# Reviewing a nanobody against a Myb/SANT-like domain protein

The target is a Myb/SANT-like DNA-binding domain-containing protein from Otophysi.

Target sequence: FYGKALMPNFTLEQKLYLLQKIHSVVDAVQDFRKDTNTTVYRNAVWAELAQAFNEAFPNRPPSSVGSLKTLWKRLKVECRVALQRRQEQQASGMPLTALTQVNSTCLTCSSSDIQVHPVCGVY

Starting nanobody, numbered sequentially rather than by an antibody scheme: QVQLQESGGGLVQAGGSLRLSCAASGRTSSLFSMGWFRQAPGKEREFVAAVRLRLGKTYYADSVKGRFTISRDNAKNTVFLQMNSLKPEDTAVYYCAGSEYLGKPIPESDYDYWGKGTQVTVSS

Computed backbone of the complex, before any changes:
């Protein structure tokens, strides 16, 4: 059985805000080592991000850390799909599909131009 | 935008203390961090200290650890730099800076807003 997922509708501005802020801490938020120092820092980063996110969008329902983590996973999938599509187009000599504003932001969260950091998208 | 205003600079004897203040105004909720940089004549501007405004975590340059303390007020729009055991090499213009960057607030390129600076002079 595959049920519908009920996700909050995030605005473009909310998506871009999350991507912009998370870019600076991608290594920390996706470091899943279980030691106490790494876990405490990762949790603190998510807590601060959720607080800042809700302050930036006071006219929207407050988002939980869980909701923002889900949004982050979803945006990574969207960007991985967009990157794969462009790679296939390039390999077959087809015109490249233009990147959306979200895809452009996510694909530049790595340390290079149009590349996806392993944790932002495709390894 | 955010405006930053420093105060508390001046002349002090070696071994003395000063307290710098920096008040942020405007859209201050956009800030994740505030900090202090300093620039001595003929030198590059260097990091001194920073604080995460919501979380309270602090960062210090090695040259000031144990002597300087950064703190913030309850409203989180004013930061202070308590400078103890001052040395002549602490002489510089001290700049307050604010950052909308979520990462560690160390490199000056991560700071978006700057005060005009306040002179600190430590005489021997």
């Amino acid at each position: 059985f595959y049920g519908k997922a009920l996700m909050p509708n995030f605005t473009l501005e909310q998506k871009l805000y999350l991507l912009q802020k998370i870019h600076s801490v991608v290594d920390a938020v996706q470091d899943f080592r279980k030691d106490t120092n790494t876990t405490v820092y990762r949790n603190a980063v998510w807590a601060e991000l959720a607080q800042a996110f809700n302050e930036a969008f006071p006219n929207r329902p407050p988002s939980s850390v869980g909701s923002l983590k889900t949004l982050w996973k979803r945006l990574k999938v969207e960007c991985r799909v967009a990157l794969q599509r462009r790679q296939e187009q390039q390999a077959s000599g087809m015109p490249l599909t233009a990147l959306t504003q979200v895809n452009s932001t996510c694909l530049t969260c790595s340390s290079s131009d149009i590349q996806v950091h392993p944790v932002c998208g495709v390894y | 935008q955010v405006q930053l205003q420093e105060s508390g600079g001046g002349l002090v004897q070696a071994g003395g203390s000063l307290r710098l203040s920096c008040a942020a105004s405007g859209r201050t909720s956009s800030l994740f961090s505030m900090g202090w940089f300093r620039q001595a004549p003929g030198k590059e501007r260097e990091f001194v200290a920073a604080v995460r405004l919501r979380l309270g975590k602090t960062y210090y340059a090695d040259s000031v650890k144990g002597r300087f303390t950064i703190s913030r007020d309850n409203a989180k729009n004013t930061v202070f730099l308590q400078m103890n055991s001052l040395k002549p090499e602490d002489t510089a213009v001290y700049y307050c800076a604010g950052s909308e960057y979520l990462g560690k607030p160390i490199p000056e390129s991560d700071y978006d807003y700057w005060g005009k600076g306040t002179q600190v002079t430590v005489s021997s």

Every structure and binding effect here comes from computation, and none from experiment.

## Contacts around target K21 and E48

The first variant makes the edits F32→Y in CDR1 and E100→Y in CDR3. F32 lies against target K21, E48 and A52, while E100 has a backbone hydrogen bond to target K21. As a result of these edits, predicted affinity decreases. The variant has no reliable docked structure. The added hydroxyl at 32 may fit poorly, or losing an acid near the target's lysine may matter. The starting design remains the parent.

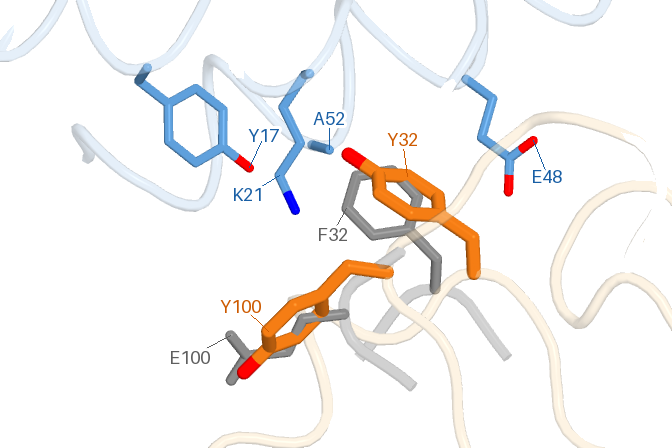
F32→Y and E100→Y near target Y17, K21, E48 and A52, with old side chains in gray, new ones in orange and target residues in blue. In every panel, a dashed line is a polar contact in that particular model; a bond that most other predictions lack is treated as absent in the text.

R52→H and R54→N change two CDR2 arginines. R52 forms a salt bridge with target E48, and R54 forms one with target E55 while resting on E48, Q51 and A52. With these edits in place, the binder is predicted to bind worse, and its placement becomes uncertain. Both replacements are shorter and largely uncharged, so they probably cannot pair with the glutamates as arginine does.

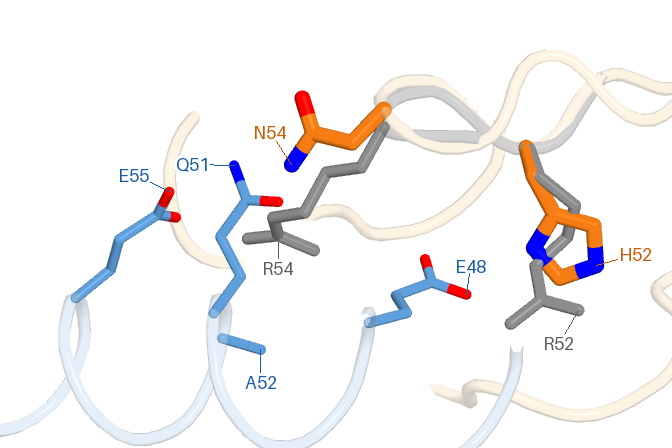
R52→H and R54→N overlaid on the parent's pose, with target E48, Q51, A52 and E55.

F32→L and R54→H alter the ring beside target K21 and the arginine paired with target E55. There is reason to expect that they make binding weaker. No dependable binding mode emerges. Leucine stays hydrophobic but lacks the flat ring, and histidine lacks arginine's reach and steady charge, so either could be responsible.

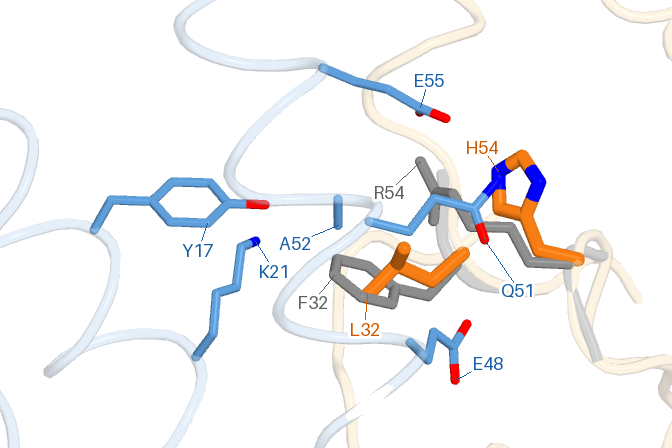
F32→L and R54→H superimposed on the parent's pose, near target K21, E48, A52 and E55.

## CDR3 on the target's helices

Y59→S changes a CDR2 residue with no consistent target contact. It comes with L102→M in CDR3, where the leucine sits among target K21, V25, E48 and L49. As far as predicted binding goes, the pair is beneficial, and this variant becomes the parent. S59 makes no lasting contact either, while M102 keeps the leucine's partners and adds target V45. A longer, flexible, unbranched side chain may fill this largely hydrophobic patch more fully, though the two edits are not tested apart.

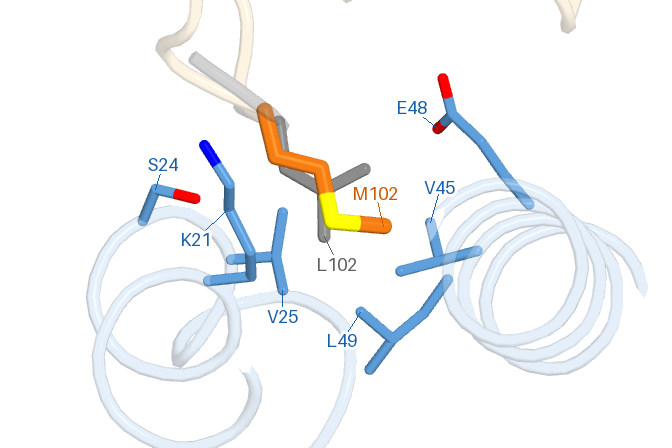
L102→M among target K21, S24, V25, V45, E48 and L49.

F32→V shrinks the residue on target K21, E48 and A52, and Y101→F removes the hydroxyl from a ring resting on target S24. If these edits are made, the binder is expected to bind far worse. The model finds no convincing complex. Valine probably covers too little of the surface that phenylalanine occupies, but a role for the lost hydroxyl cannot be excluded.

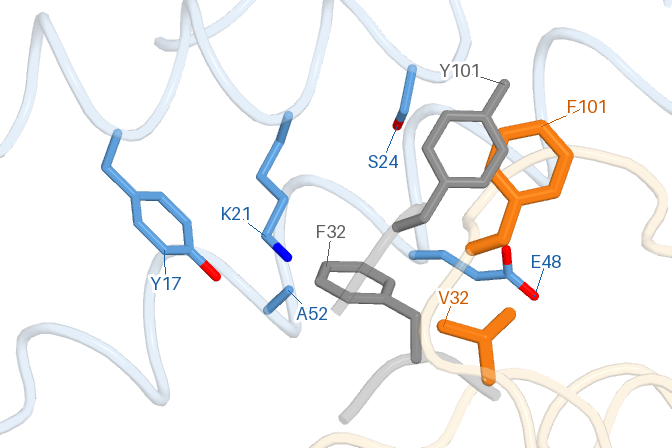
F32→V and Y101→F with target Y17, K21, S24, E48 and A52.

## CDR2 from target Y41 to E55

L55→I and K57→I both fall in CDR2, where L55 meets target A44 and E48 and K57 only grazes target Y41. As a result of the edits, computed affinity increases, and both are carried forward. I57 now packs against Y41. I55 touches E48 but not A44, and binder R54 loses its contact with E48. Since the only gain among these contacts is at 57, a plausible explanation is that a hydrophobic side chain suits the tyrosine ring better than a mobile, charged lysine.

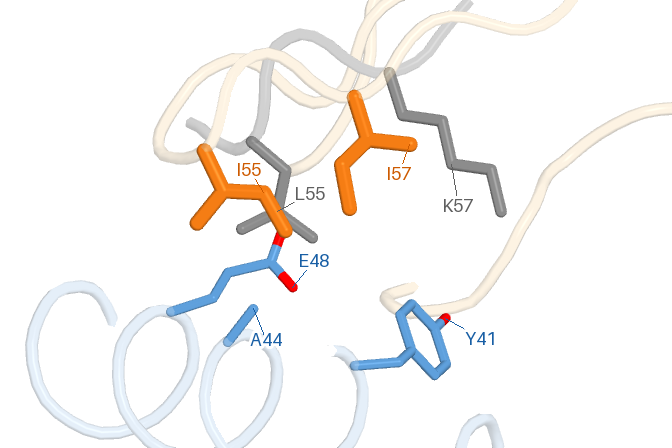
L55→I and K57→I beside target Y41, A44 and E48.

I55→F and I57→S replace those same isoleucines, which contact target E48 and Y41 respectively. With both in place, modelled binding is much worse, and the binder has no well-defined position. Phenylalanine may be too bulky so close to the helix, and serine offers little nonpolar surface to Y41.

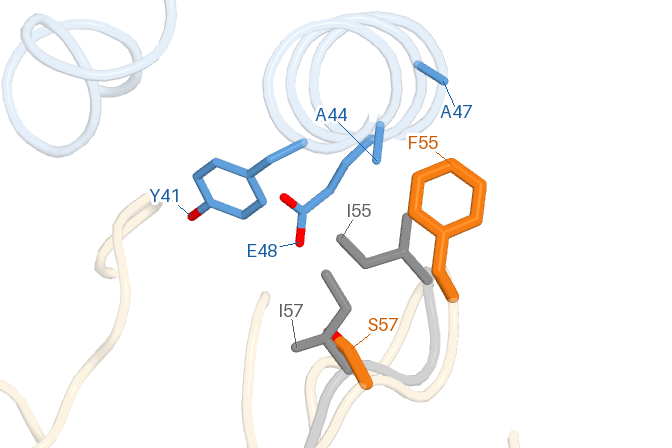
I55→F and I57→S overlaid on the parent's pose, with target Y41, A44, A47 and E48.

The next variant combines F32→K with R54→H. In the parent, F32 covers target K21, E48 and A52, and R54 lies along target Q51 and A52 and pairs with E55. There is reason to expect far weaker binding. Docking is unresolved. Lysine would put a positive charge near the target's K21, while histidine probably gives up the salt bridge.

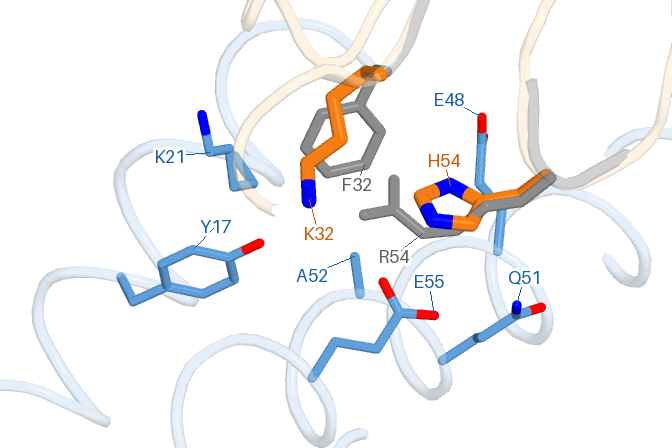
F32→K and R54→H placed on the parent's pose, near target K21, E48, Q51, A52 and E55.

R54→I is paired with M102→T. R54 supplies the salt bridge to target E55, and M102 nestles among target K21, V25, V45, E48 and L49, with a backbone hydrogen bond to S24 in this parent. For predicted binding, the pair is strongly detrimental. No trustworthy pose results. Isoleucine cannot form a salt bridge, and threonine is probably too short and polar to fill methionine's place.

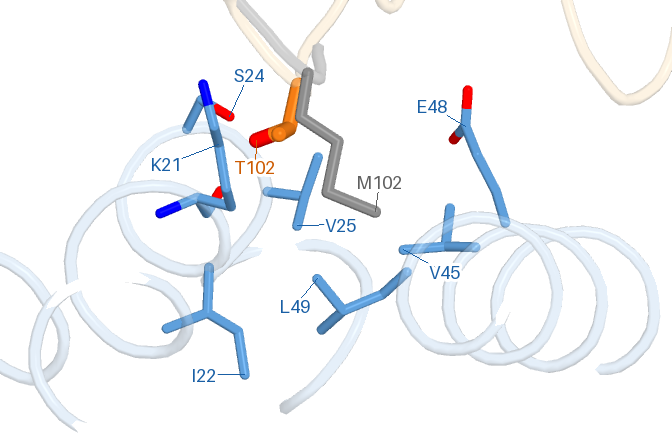
M102→T overlaid on the parent's pose, with target K21, S24, V25, V45, E48 and L49.

R54→T and I57→V shorten the side chains that reach target E55 and Y41. If they are made, the binder is predicted to bind much worse. Its orientation on the target is left uncertain. Valine is only a methylene smaller than isoleucine, so the lost charge at 54 is the likelier cause, although this is an inference.

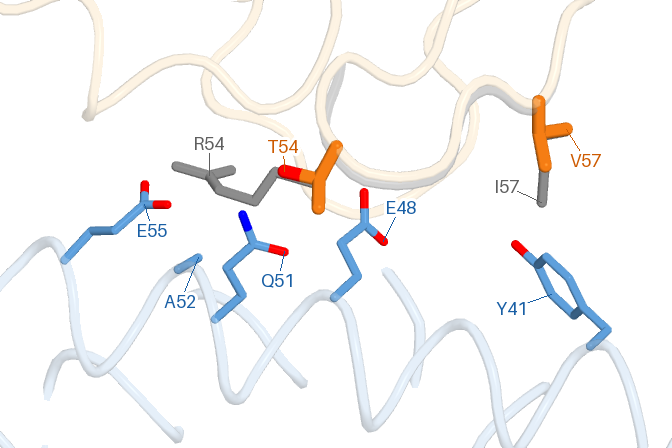
R54→T and I57→V superimposed on the parent's pose, with target Y41, E48, Q51, A52 and E55.

## Position 102 and the neighboring loops

F32→T replaces the ring on target K21, E48 and A52, and M102→L returns the residue on target V25, V45 and L49 to its starting identity. As a result, predicted affinity falls sharply. The complex cannot be modelled with confidence. Leucine at 102 is compatible with a docked pose in the starting design, which points suspicion toward the small, polar threonine at 32.

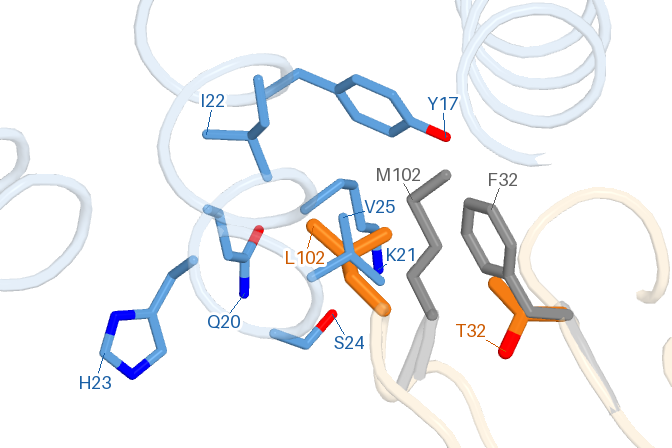
F32→T and M102→L placed on the parent's pose, near target Y17, K21, S24 and V25.

I55→L restores the original residue beside target E48, while M102→F puts a ring where methionine meets target K21, V25, V45, E48 and L49. With these edits in place, the binder is expected to bind worse. It still docks: L55 touches target A44 and E48, F102 keeps methionine's packing partners, and binder R52 and R54 gain packing against E48. However, the backbone hydrogen bond from 102 to target S24 disappears, as does a hydrogen bond the parent makes from R52 to target Y41. The rigid ring may shift the loops enough to trade these bonds for less useful packing, though the edit at 55 could contribute.

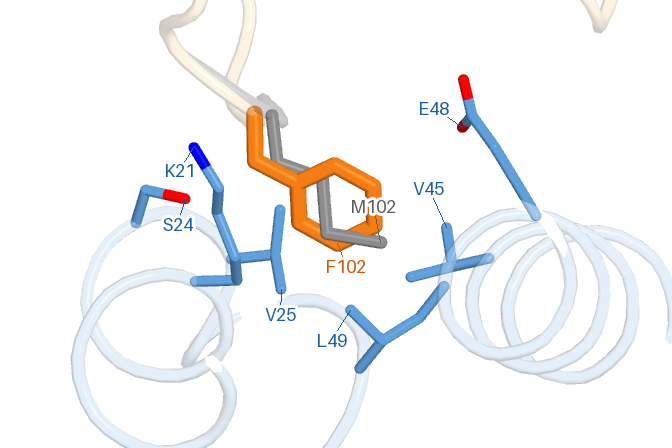
M102→F among target K21, S24, V25, V45, E48 and L49.

R52→K and I55→Y both act near target E48. R52 makes a salt bridge to it and a hydrogen bond to target Y41, and I55 leans against it. There is reason to expect that these edits make binding far weaker. No credible arrangement is found. Lysine keeps the charge but may not engage both partners as arginine's broad guanidinium group does, and tyrosine may crowd the helix.

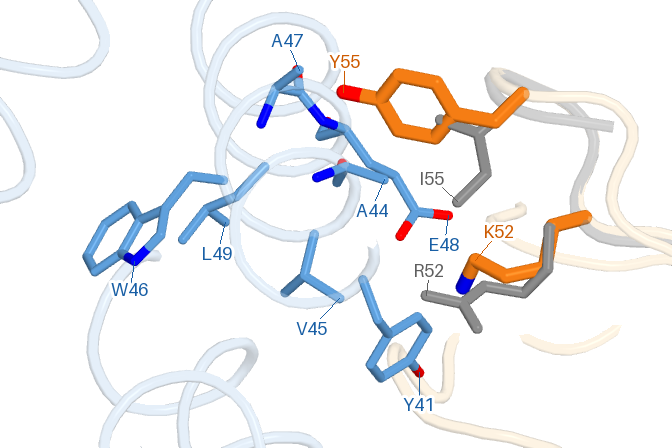
R52→K and I55→Y overlaid on the parent's pose, with target Y41, A44, V45 and E48.

## The rim and center of the interface

S59→Y restores the starting tyrosine in CDR2, and I106→P edits CDR3. Neither old residue has a persistent target contact. As far as computed binding goes, the pair is beneficial, and it passes into the new parent. Y59 just brushes target Y41, and P106 makes no steady contact, so the contacts do little to explain the gain. Proline might stiffen CDR3 in a useful shape. The result also hints that the earlier gain owed more to M102 than to S59.

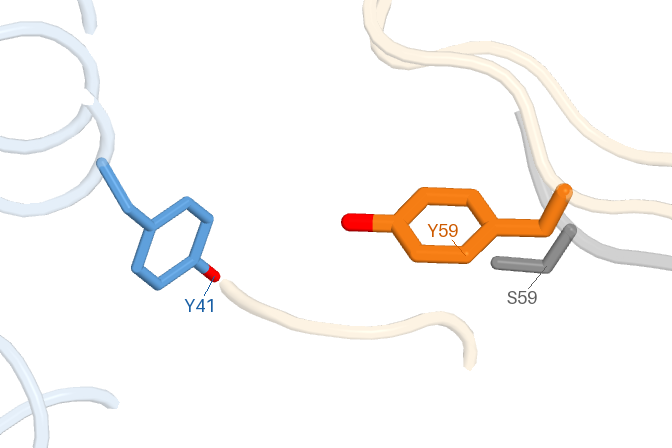
S59→Y beside target Y41.

R52→H and I55→T change the arginine linking target Y41 and E48 and the isoleucine, which in this parent touches both target A44 and E48. If these edits are made, the binder is predicted to bind far worse. The model does not settle on a pose. Histidine probably cannot maintain arginine's links, and threonine keeps isoleucine's branching but loses much of its hydrophobic surface.

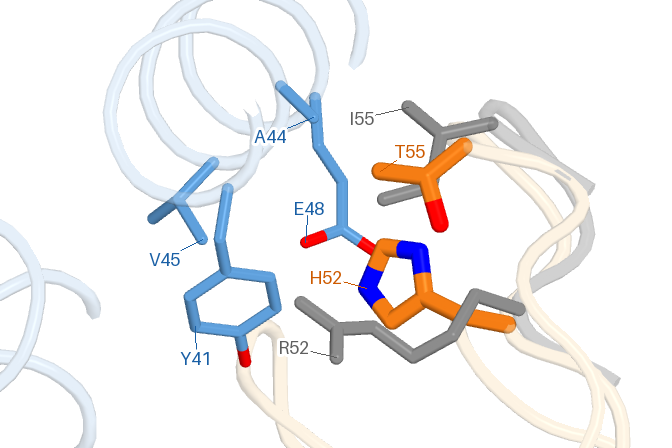
R52→H and I55→T placed on the parent's pose, with target Y41, A44, V45 and E48.

F32→G removes the side chain on target K21, E48 and A52, and E100→K reverses the charge of the residue whose backbone bonds to target K21. As a result, modelled affinity drops steeply, with no reliable binding geometry. Glycine would leave a gap, and the new lysine may repel K21 even though a backbone bond needs no particular side chain.

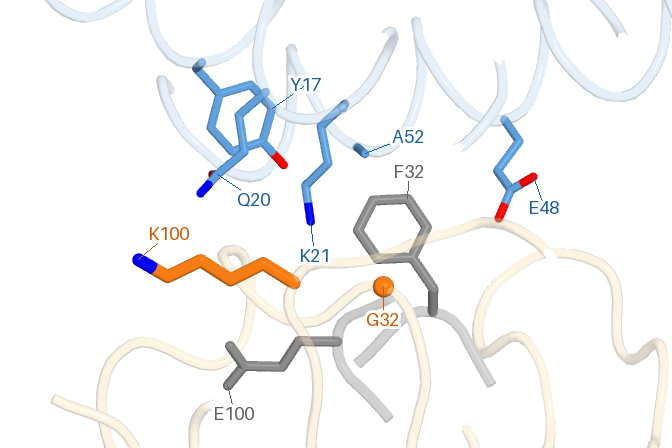
F32→G and E100→K near target Y17, Q20, K21, E48 and A52.

R52→Y replaces the partner of target Y41 and E48, and M102→Q changes the residue on target V25, V45 and L49. With both in place, the binder is expected to bind much worse. Its position on the target is unclear. Tyrosine has no positive charge for E48, and glutamine, though close to methionine in length, would bring a polar amide to a hydrophobic patch.

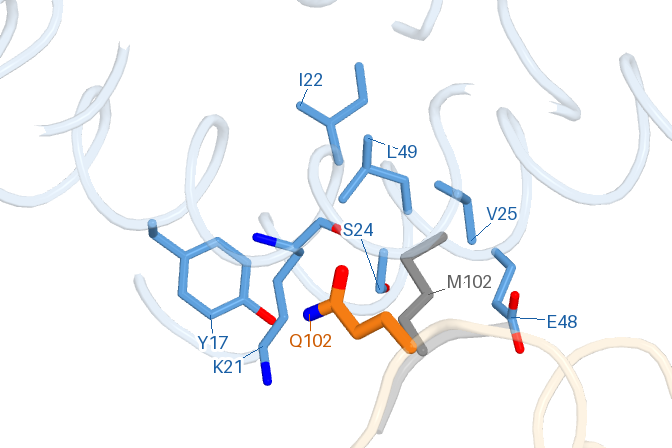
M102→Q superimposed on the parent's pose, with target K21, S24, V25, E48 and L49.

## What this target wants

The best design overall is the parent that gains S59→Y and I106→P. It differs from the start by L55→I, K57→I, L102→M and I106→P. It is predicted to bind far better than the starting nanobody, with moderate confidence in the modelled interface.

Final sequence: QVQLQESGGGLVQAGGSLRLSCAASGRTSSLFSMGWFRQAPGKEREFVAAVRLRIGITYYADSVKGRFTISRDNAKNTVFLQMNSLKPEDTAVYYCAGSEYMGKPPPESDYDYWGKGTQVTVSS

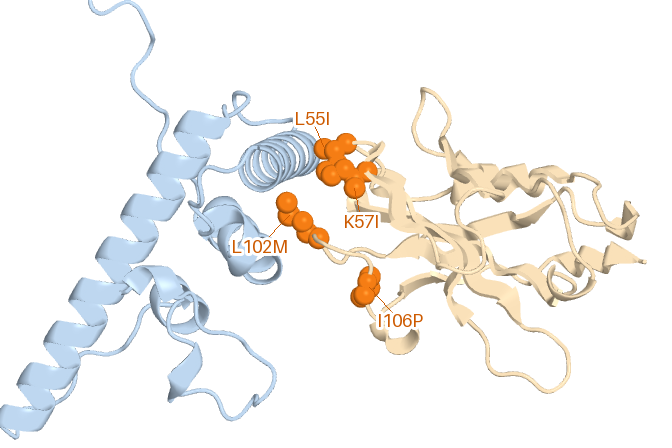
The whole final complex, with the target in pale blue, the binder in pale orange and side chains that differ from the start as orange spheres.

The predictions favor a binder that combines hydrophobic packing with paired charges on the target's helices. At binder position 102 they favor methionine, long and flexible, against target V25, V45 and L49 and alongside K21 and E48, with a backbone bond to S24. At 32 they favor phenylalanine over target K21, E48 and A52. Arginine is preferred at both 52 and 54, the former engaging target E48 and Y41, the latter target E55.

Around these, the favored design has medium-sized aliphatic side chains at 55, on target A44 and E48, and at 57, on target Y41, with isoleucine in both places. It keeps E100 and Y101 beside target K21 and S24, and carries Y59 and P106, whose roles remain unclear.

The predictions argue against replacing F32 or either arginine, against aromatic or polar residues at 55 and 102, and against shrinking 57. Because every variant carries a pair of edits, these preferences are patterns across variants rather than isolated effects of single residues.